# Side-chain swaps in a nanobody against ribosomal protein uS15

The target was small ribosomal subunit protein uS15.

Target sequence: MAITQERKNQLINEFKTHESDTGSPEVQIAILTDSINNLNEHLRTHKKDHHSRRGLLKMVGKRRNLLTYLRNKDVTRYRELINKLGLRR

Starting nanobody, numbered sequentially like the target: QVQLVESGGGLVQPGGSLRLSCAASGIDGGISYAGWYRQAPGKQRELVARSLGGVTPDYADSVKGRFTISRDNDKSTVYLQMNSLKPEDTAVYYCNIQLLYVEDDGYEESWGQGTQVTVSS

Backbone model:
């Protein structure tokens, strides 16, 4: 289950690192977090949807890689992002 | 162990207001998602409001402009202010929190027992 374009635009606006940013790690991680959440909710009632479960695993891996990349690149941005999203270590 | 206790439900006339509270205990870090769901008799449980960290909350279309979700992180409490209540808002309201982790697929979810909201003239 994909998030709406309205929600995606909201996340882009709140996580952009500069005015034209649509693809920074912060934006991508925020969008992935919401998309993962929506798909987890879908899978609660559609447990045999193996296609969507495979998509979920891909998104989780991508978010993990982006978080690792951001931490290695700029630990201050990483810490601000995980605090803003309430992510735990 | 995380435990959630909802309060603030009750019987109210149309046009009235209620404020739901969800007190979380057993939390020793950040809460990623906090939200309110509701389930009316004979219907599936539906999302009412969802808050992700410090991001602008996401609301169901049927409650936009009338309901406001908020958090007090110091008290580990999540609120739902419900204004301009309608009979169709009658349901059991459930608090939900999710703890998300930076490492791979860490994911913990907790639900409260629910609090009844009845809107009737």
């Amino acid at each position: 289950m994909a998030i709406t374009q309205e929600r995606k635009n909201q996340l882009i606006n709140e996580f952009k690192t500069h005015e034209s940013d649509t693809g920074s790690p912060e934006v991508q991680i925020a969008i992935l977090t919401d998309s993962i959440n929506n798909l987890n909710e879908h899978l609660r009632t559609h447990k045999k949807d193996h296609h969507s479960r495979r998509g979920l695993l891909k998104m989780v891996g991508k978010r993990r890689n982006l978080l690792t990349y951001l931490r290695n690149k700029d630990v201050t941005r990483y810490r601000e992002l995980i605090n803003k999203l309430g992510l735990r270590r | 162990q995380v435990q959630l206790v909802e309060s603030g439900g009750g019987l109210v006339q149309p046009g009235g207001s209620l404020r739901l509270s969800c007190a979380a205990s057993g939390i020793d870090g950040g809460i990623s998602y906090a939200g309110w769901y509701r389930q009316a008799p004979g219907k599936q449980r539906e999302l009412v409001a969802r808050s992700l960290g410090g991001v602008t909350p996401d609301y169901a279309d049927s409650v936009k402009g009338r309901f406001t979700i908020s958090r007090d992180n110091d008290k580990s409490t999540v609120y739902l202010q419900m204004n301009s209540l309608k009979p169709e808002d009658t349901a059991v309201y459930y608090c939900n929190i999710q703890l998300l982790y930076v490492e791979d697929d860490g994911y913990e979810e907790s639900w409260g027992q629910g609090t009844q909201v009845t809107v009737s003239s």

All structures and outcomes here were computed, and none was measured in the laboratory.

## Y107R

The CDR3 swap Y107R was predicted to be helpful and became the incumbent, the design against which the next variant was judged. The tyrosine had hydrogen-bonded to target R44. Arginine gave up that bond and lay against target N40, close to the positive charge of R44, while binder E109 came near the similarly charged target E41. The contact with N40 may have outweighed these repulsions, but the contacts alone did not explain the gain.

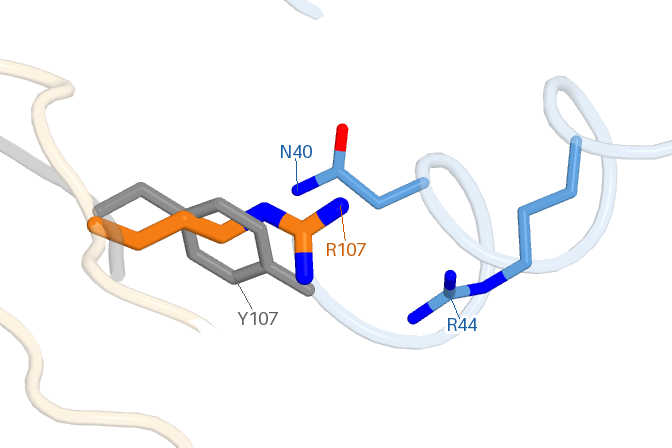
Y107R beside target N40 and R44, with the old side chain in gray, the new one in orange and target residues in blue. Each close-up shows one of several predicted models, with close polar atoms joined by dashes; the discussion ignores those that don't recur across predictions.

## I27W/G54F

The calculation disfavored I27W/G54F. In CDR1, I27 had grazed target R88, and tryptophan found no lasting contact. In CDR2, phenylalanine traded the glycine's backbone hydrogen bond with target K84 for packing against target L11, E14, F15 and L85. Although binder D58 gained a salt bridge to target R7, binder L52 left target T33 and L85, and binder G30 lost its bond to R88. The ring may have gained its contacts at its neighbors' expense, though either swap could have been responsible.

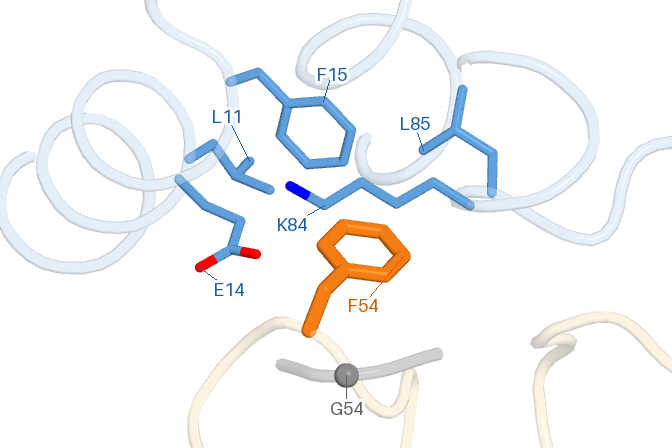
G54F with target L11, E14, F15, K84 and L85, the old binder laid onto the new pose.

## D58S/L99S

D58S/L99S was expected to be a weaker binder. D58 in CDR2 had rested against target R7, and L99 in CDR3 against target R88. Both serines made only glancing contact, and the bond from binder G30 to R88 disappeared. Arginine offers a long aliphatic stem for packing, which serine was probably too short to cover.

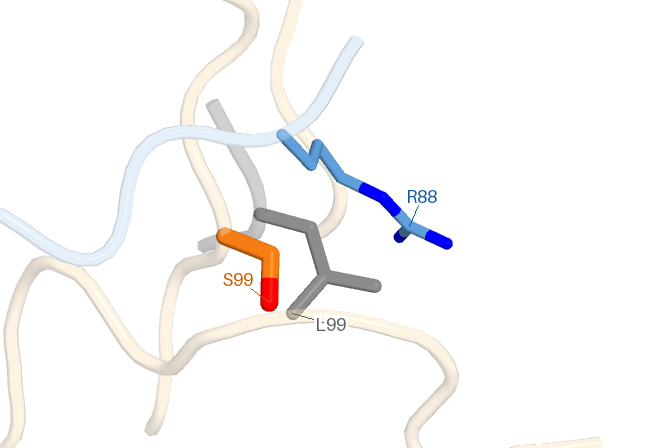
L99S beside target R88.

## Y101D

Y101D, in CDR3, was predicted to destabilize the complex. The tyrosine had lain along target R88. Aspartate formed a salt bridge with that residue and a backbone hydrogen bond to target R63, and binder E108 also paired with R88, while binder G30 lost its bond there. Exposed salt bridges compete with water, so they may have been poor compensation for the ring's packing.

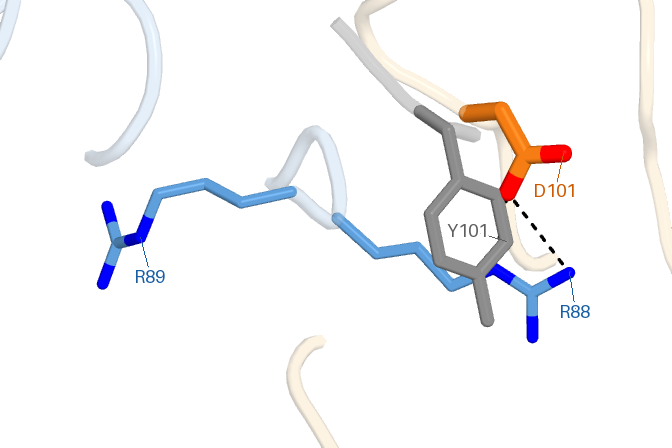
Y101D near target R88 and R89.

## T56L

The CDR2 swap T56L was predicted to be harmless but no improvement, so the incumbent stayed. Threonine had hydrogen-bonded to target R7, Q10 and E14. Leucine instead nestled against target Q10, L11 and E14, and the backbone of binder P57 picked up a bond to R7. Nonpolar contact apparently made up for the lost polar bonds.

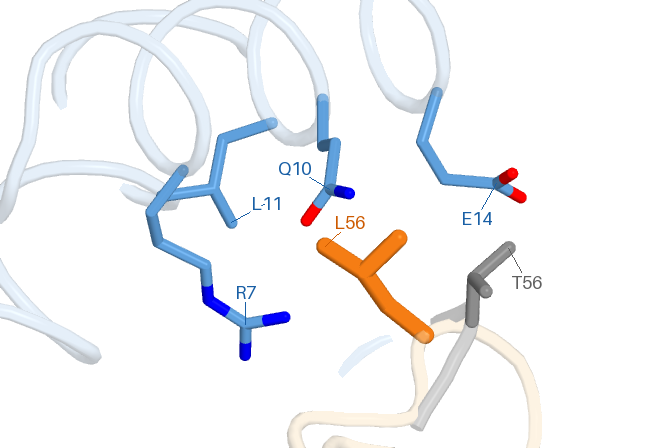
T56L among target R7, Q10, L11 and E14.

## G53T/Y101K

The calculation strongly disfavored G53T/Y101K. In CDR2, threonine settled against target L85, which glycine had only brushed, and binder L52 lost its own contact there. Lysine at 101 made a backbone bond to target R63 but gave up the packing against target R88. Binder Y33 also lost its bond to target D34. Crowding in CDR2 and a positive charge near R88 were both plausible causes.

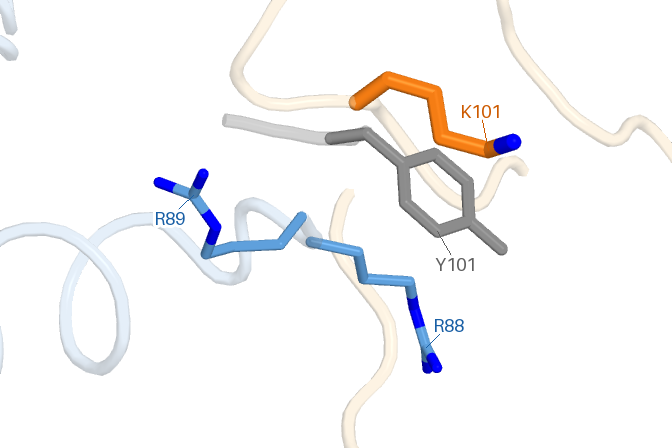
Y101K near target R88 and R89.

## I31A/R107H

I31A/R107H was predicted to be harmful. Position 31 in CDR1 only skimmed target G86, whether as isoleucine or alanine. The shorter histidine at 107 lost the arginine's contact with target N40 and held no other, although binder R50 gained a salt bridge to target E41. This fitted a need for reach at 107, but removing the isoleucine could also have unsettled CDR1.

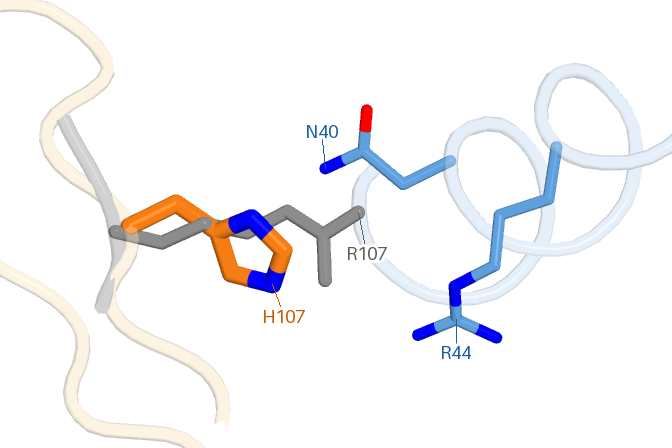
R107H with target N40 and R44.

## D58N/L100F

A weaker binder was expected from D58N/L100F. Asparagine stayed against target R7 and added a hydrogen bond to it. In CDR3, phenylalanine kept the leucine's contact with target L87 and its backbone bond with target R88, and also reached target T33. Elsewhere, binder Y33 lost its bond to target D34, and binder L52 shifted from target L85 toward D34. Those changes, or the loss of a negative charge near R7, may have outweighed the local gains.

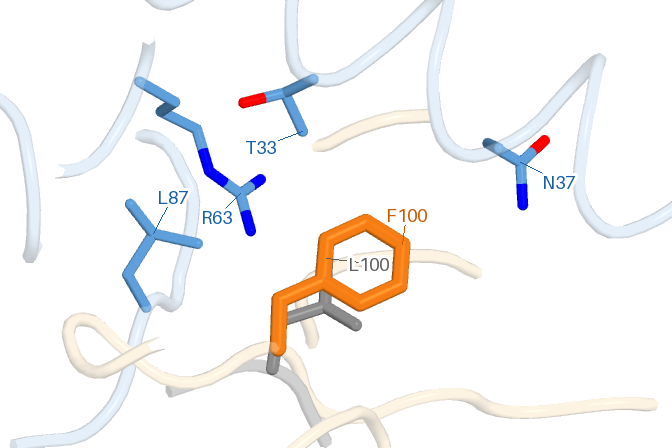
L100F with target T33, N37, R63 and L87.

## L100P

L100P was predicted to destabilize the complex severely. Proline still touched target L87 and kept a backbone bond with target R88, but CDR1 rearranged: the bond from binder G30 moved from R88 to target N83, and that from binder S32 moved from target G86 to L85. Binder L52 also left target T33. Proline restricts the backbone and has no amide hydrogen, which probably suited this closely paired stretch poorly.

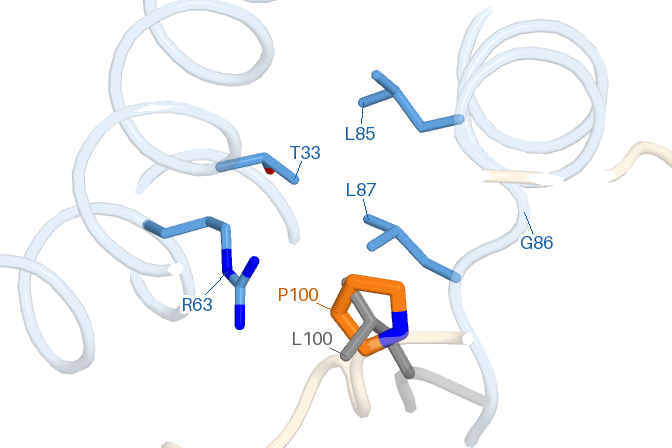
L100P with target T33, R63, L85, G86 and L87.

## L99D

The calculation went heavily against L99D. Leucine had leaned on target R88, but the aspartate variant could not be placed reliably, so its contacts were unknown. An acid near an arginine might look attractive, yet this result and the earlier variant containing L99S were both consistent with a need for nonpolar bulk here.

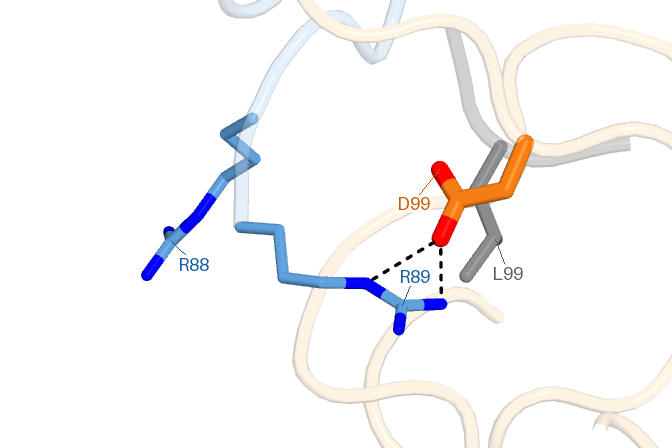
L99D with target R88 and R89.

## G54P

G54P was predicted to leave stability about unchanged and was not kept. Proline replaced the backbone bond to target K84 with packing against K84 and target E14. Binder D58 gained a salt bridge to target R7 but also approached the negative charge of target D34. Gains and losses seemed to cancel, and glycine was evidently not essential at 54.

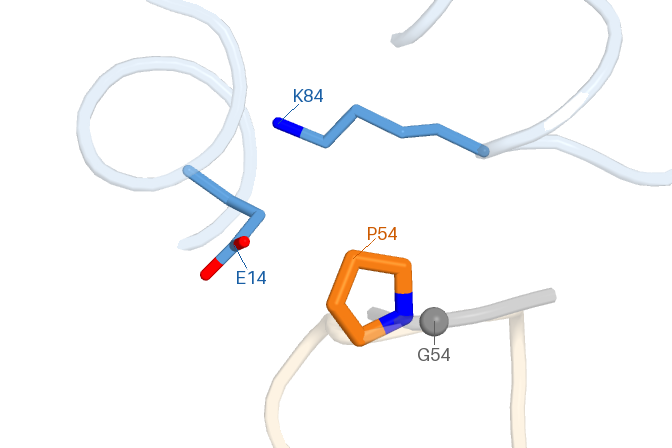
G54P beside target E14 and K84.

## L52E/Y101F

L52E/Y101F was expected to be a much weaker binder. Leucine in CDR2 had sat against target T33 and L85. Glutamate turned to a salt bridge with target R7 and a hydrogen bond with target N37, close to the acidic target D34, and binder Y33 lost its hold on both D34 and N37. Phenylalanine at 101 preserved the packing against target R88. The charge at 52 was therefore the likelier cause, though it was never tested alone.

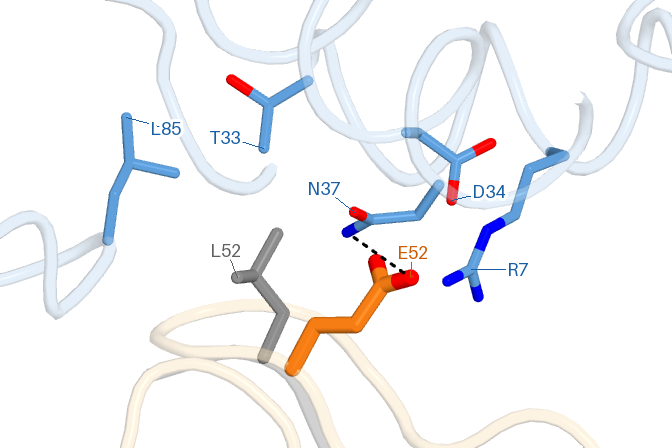
L52E among target R7, T33, D34, N37 and L85.

## L52I/L100W

The calculation favored L52I/L100W, which became the incumbent. Isoleucine touched target T33, L85 and their surroundings only lightly. Tryptophan kept the contact with target L87 and the backbone bond with target R88, and extended to T33 and target N37. Binder G29 gained a backbone bond to R88 and binder D105 a salt bridge to target R64, while binder Y33 lost its bond to target D34. The large indole may have taken over surface that position 52 vacated, so the swaps could have worked together.

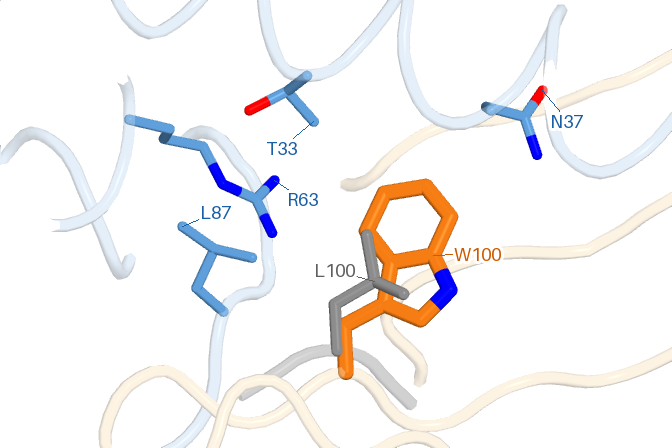
L100W with target T33, N37, R63 and L87.

## G54K

G54K was predicted to stabilize the complex and was carried forward in the new incumbent. Lysine kept the backbone bond with target K84 and added packing against it, while binder T56 eased away from target Q10. Phenylalanine and proline had each gained packing at the cost of that bond, so having both probably explained the benefit. Lysine's flexible chain can make such contact while holding its charge away from a like one.

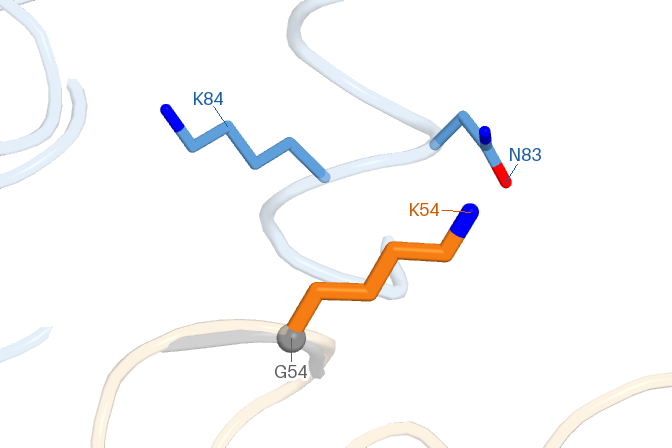
G54K beside target N83 and K84.

## E109D

The CDR3 swap E109D was computed to be neutral and was not adopted. The shorter acid retained the salt bridge to target R44. Around target E41, binder Q98 gained a hydrogen bond and binder R107 a salt bridge, while framework Y37 lost its packing. Either length of acid appeared to serve.

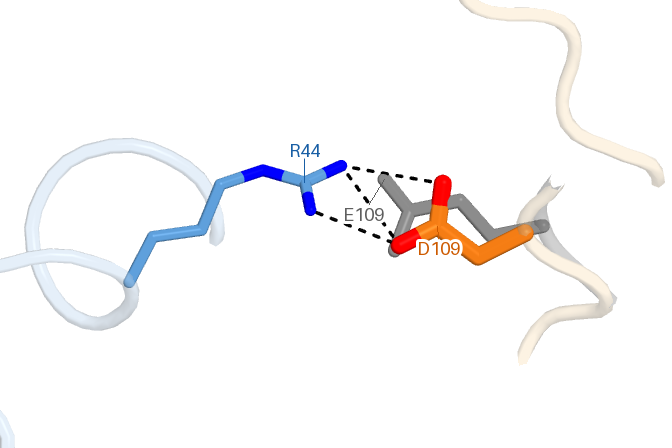
E109D beside target R44.

## W100Y

W100Y was predicted to be harmful. Tyrosine held on to target L87 and the backbone bond with target R88, but lost target T33 and N37. Because only this residue changed, the variant showed that tryptophan was preferred to tyrosine in this setting, probably because its fused rings spanned from the target's terminal loop to the neighboring helix.

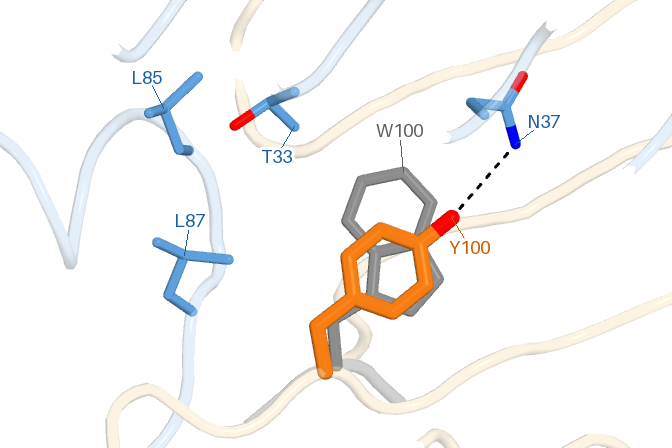
W100Y with target T33, N37, L85 and L87.

## G30Q

The calculation neither favored nor disfavored G30Q in CDR1, and the incumbent stood. Glutamine kept the backbone bond to target R88, bonded to the backbone of target N83 and lay against target G86. Binder G29 lost its bond to R88, which may have offset these additions.

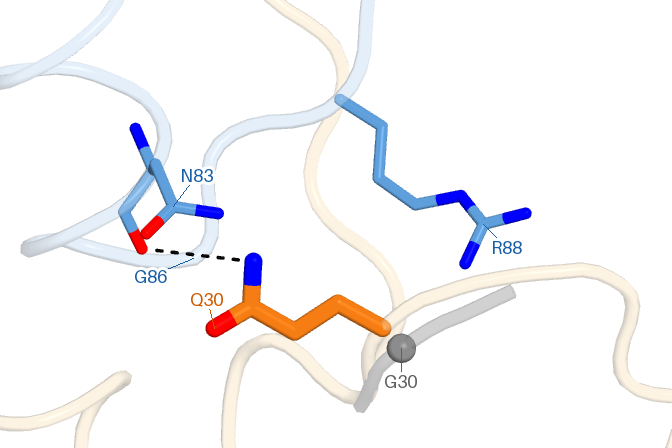
G30Q with target N83, G86 and R88.

## D28T

D28T, also in CDR1, was predicted to be harmless, without a gain that would have carried it forward. The aspartate's backbone had bonded to target R88, whereas threonine made only a faint contact. That bond and the negative charge apparently contributed little.

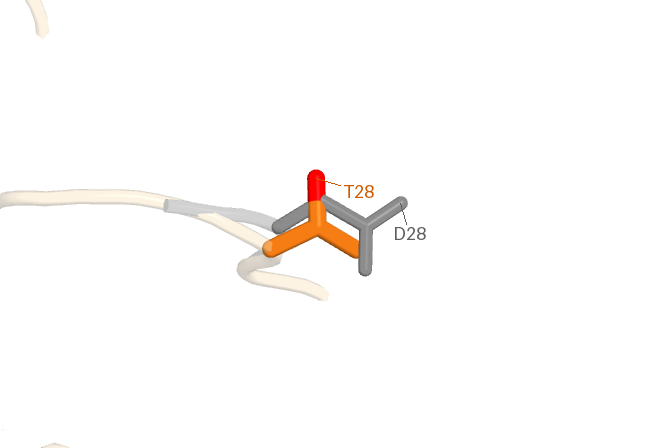
D28T, with no target residue near enough to be drawn.

## T56R

T56R was expected to bind about as well as the incumbent and was not kept. Arginine retained backbone bonds to target R7 and Q10 and rested against Q10. It lost the threonine's bonds to target E14 and formed no salt bridge there, despite the opposite charge. Together with T56L, this suggested a tolerant position.

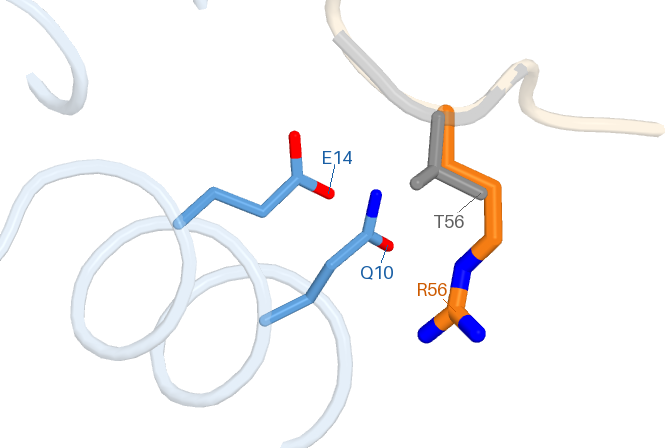
T56R beside target Q10 and E14.

## The best design and what uS15 wants

The best design carried L52I/G54K/L100W/Y107R. It was predicted to be a much stronger binder than the start, with a confidently modelled interface.

Final sequence: QVQLVESGGGLVQPGGSLRLSCAASGIDGGISYAGWYRQAPGKQRELVARSIGKVTPDYADSVKGRFTISRDNDKSTVYLQMNSLKPEDTAVYYCNIQLWYVEDDGREESWGQGTQVTVSS

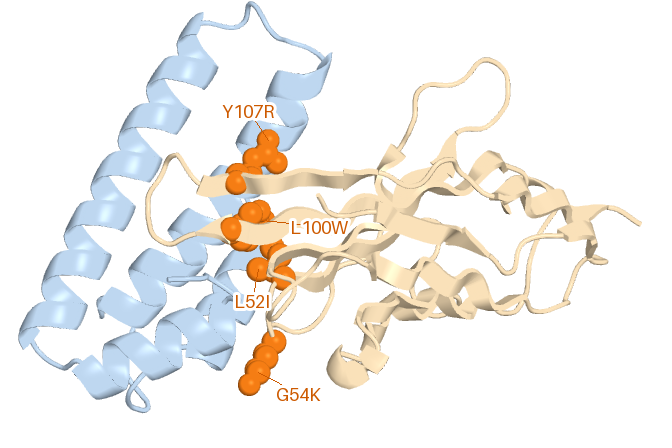
The whole final complex, with the target in pale blue, the binder in pale orange and side chains that differ from the start as orange spheres.

The predictions favored a binder that gripped the target's C-terminal loop, G86 to R89, through both backbone bonds and packing. Binder W100 and V102 paired with the backbone of target R88, L99 and Y101 lay against that residue, and V102 also covered target I82, L87 and R89. The preferred side chains were leucine at 99, tyrosine at 101 and tryptophan at 100, where it reached target T33 and N37.

Along the target's helices, the calculation favored lysine at binder 54, with its backbone bond to target K84 intact, and arginine at 107 against target N40. Position 52 fared best as a nonpolar residue, and either acid at 109 paired with target R44. Binder R50 engaged target D34, N37 and N38, Y37 met target E41, and V55 met target F15, but these positions were never varied. Binder positions 28, 30 and 56 tolerated the swaps tried.

The predictions argued against proline at 100 and against trading the packing at 99 or 101 for charge, even for a salt bridge. Acid at 52 and bulk at 53 were also suspect, although each was tried only alongside another swap. New contacts often brought no predicted benefit when existing ones were lost in exchange.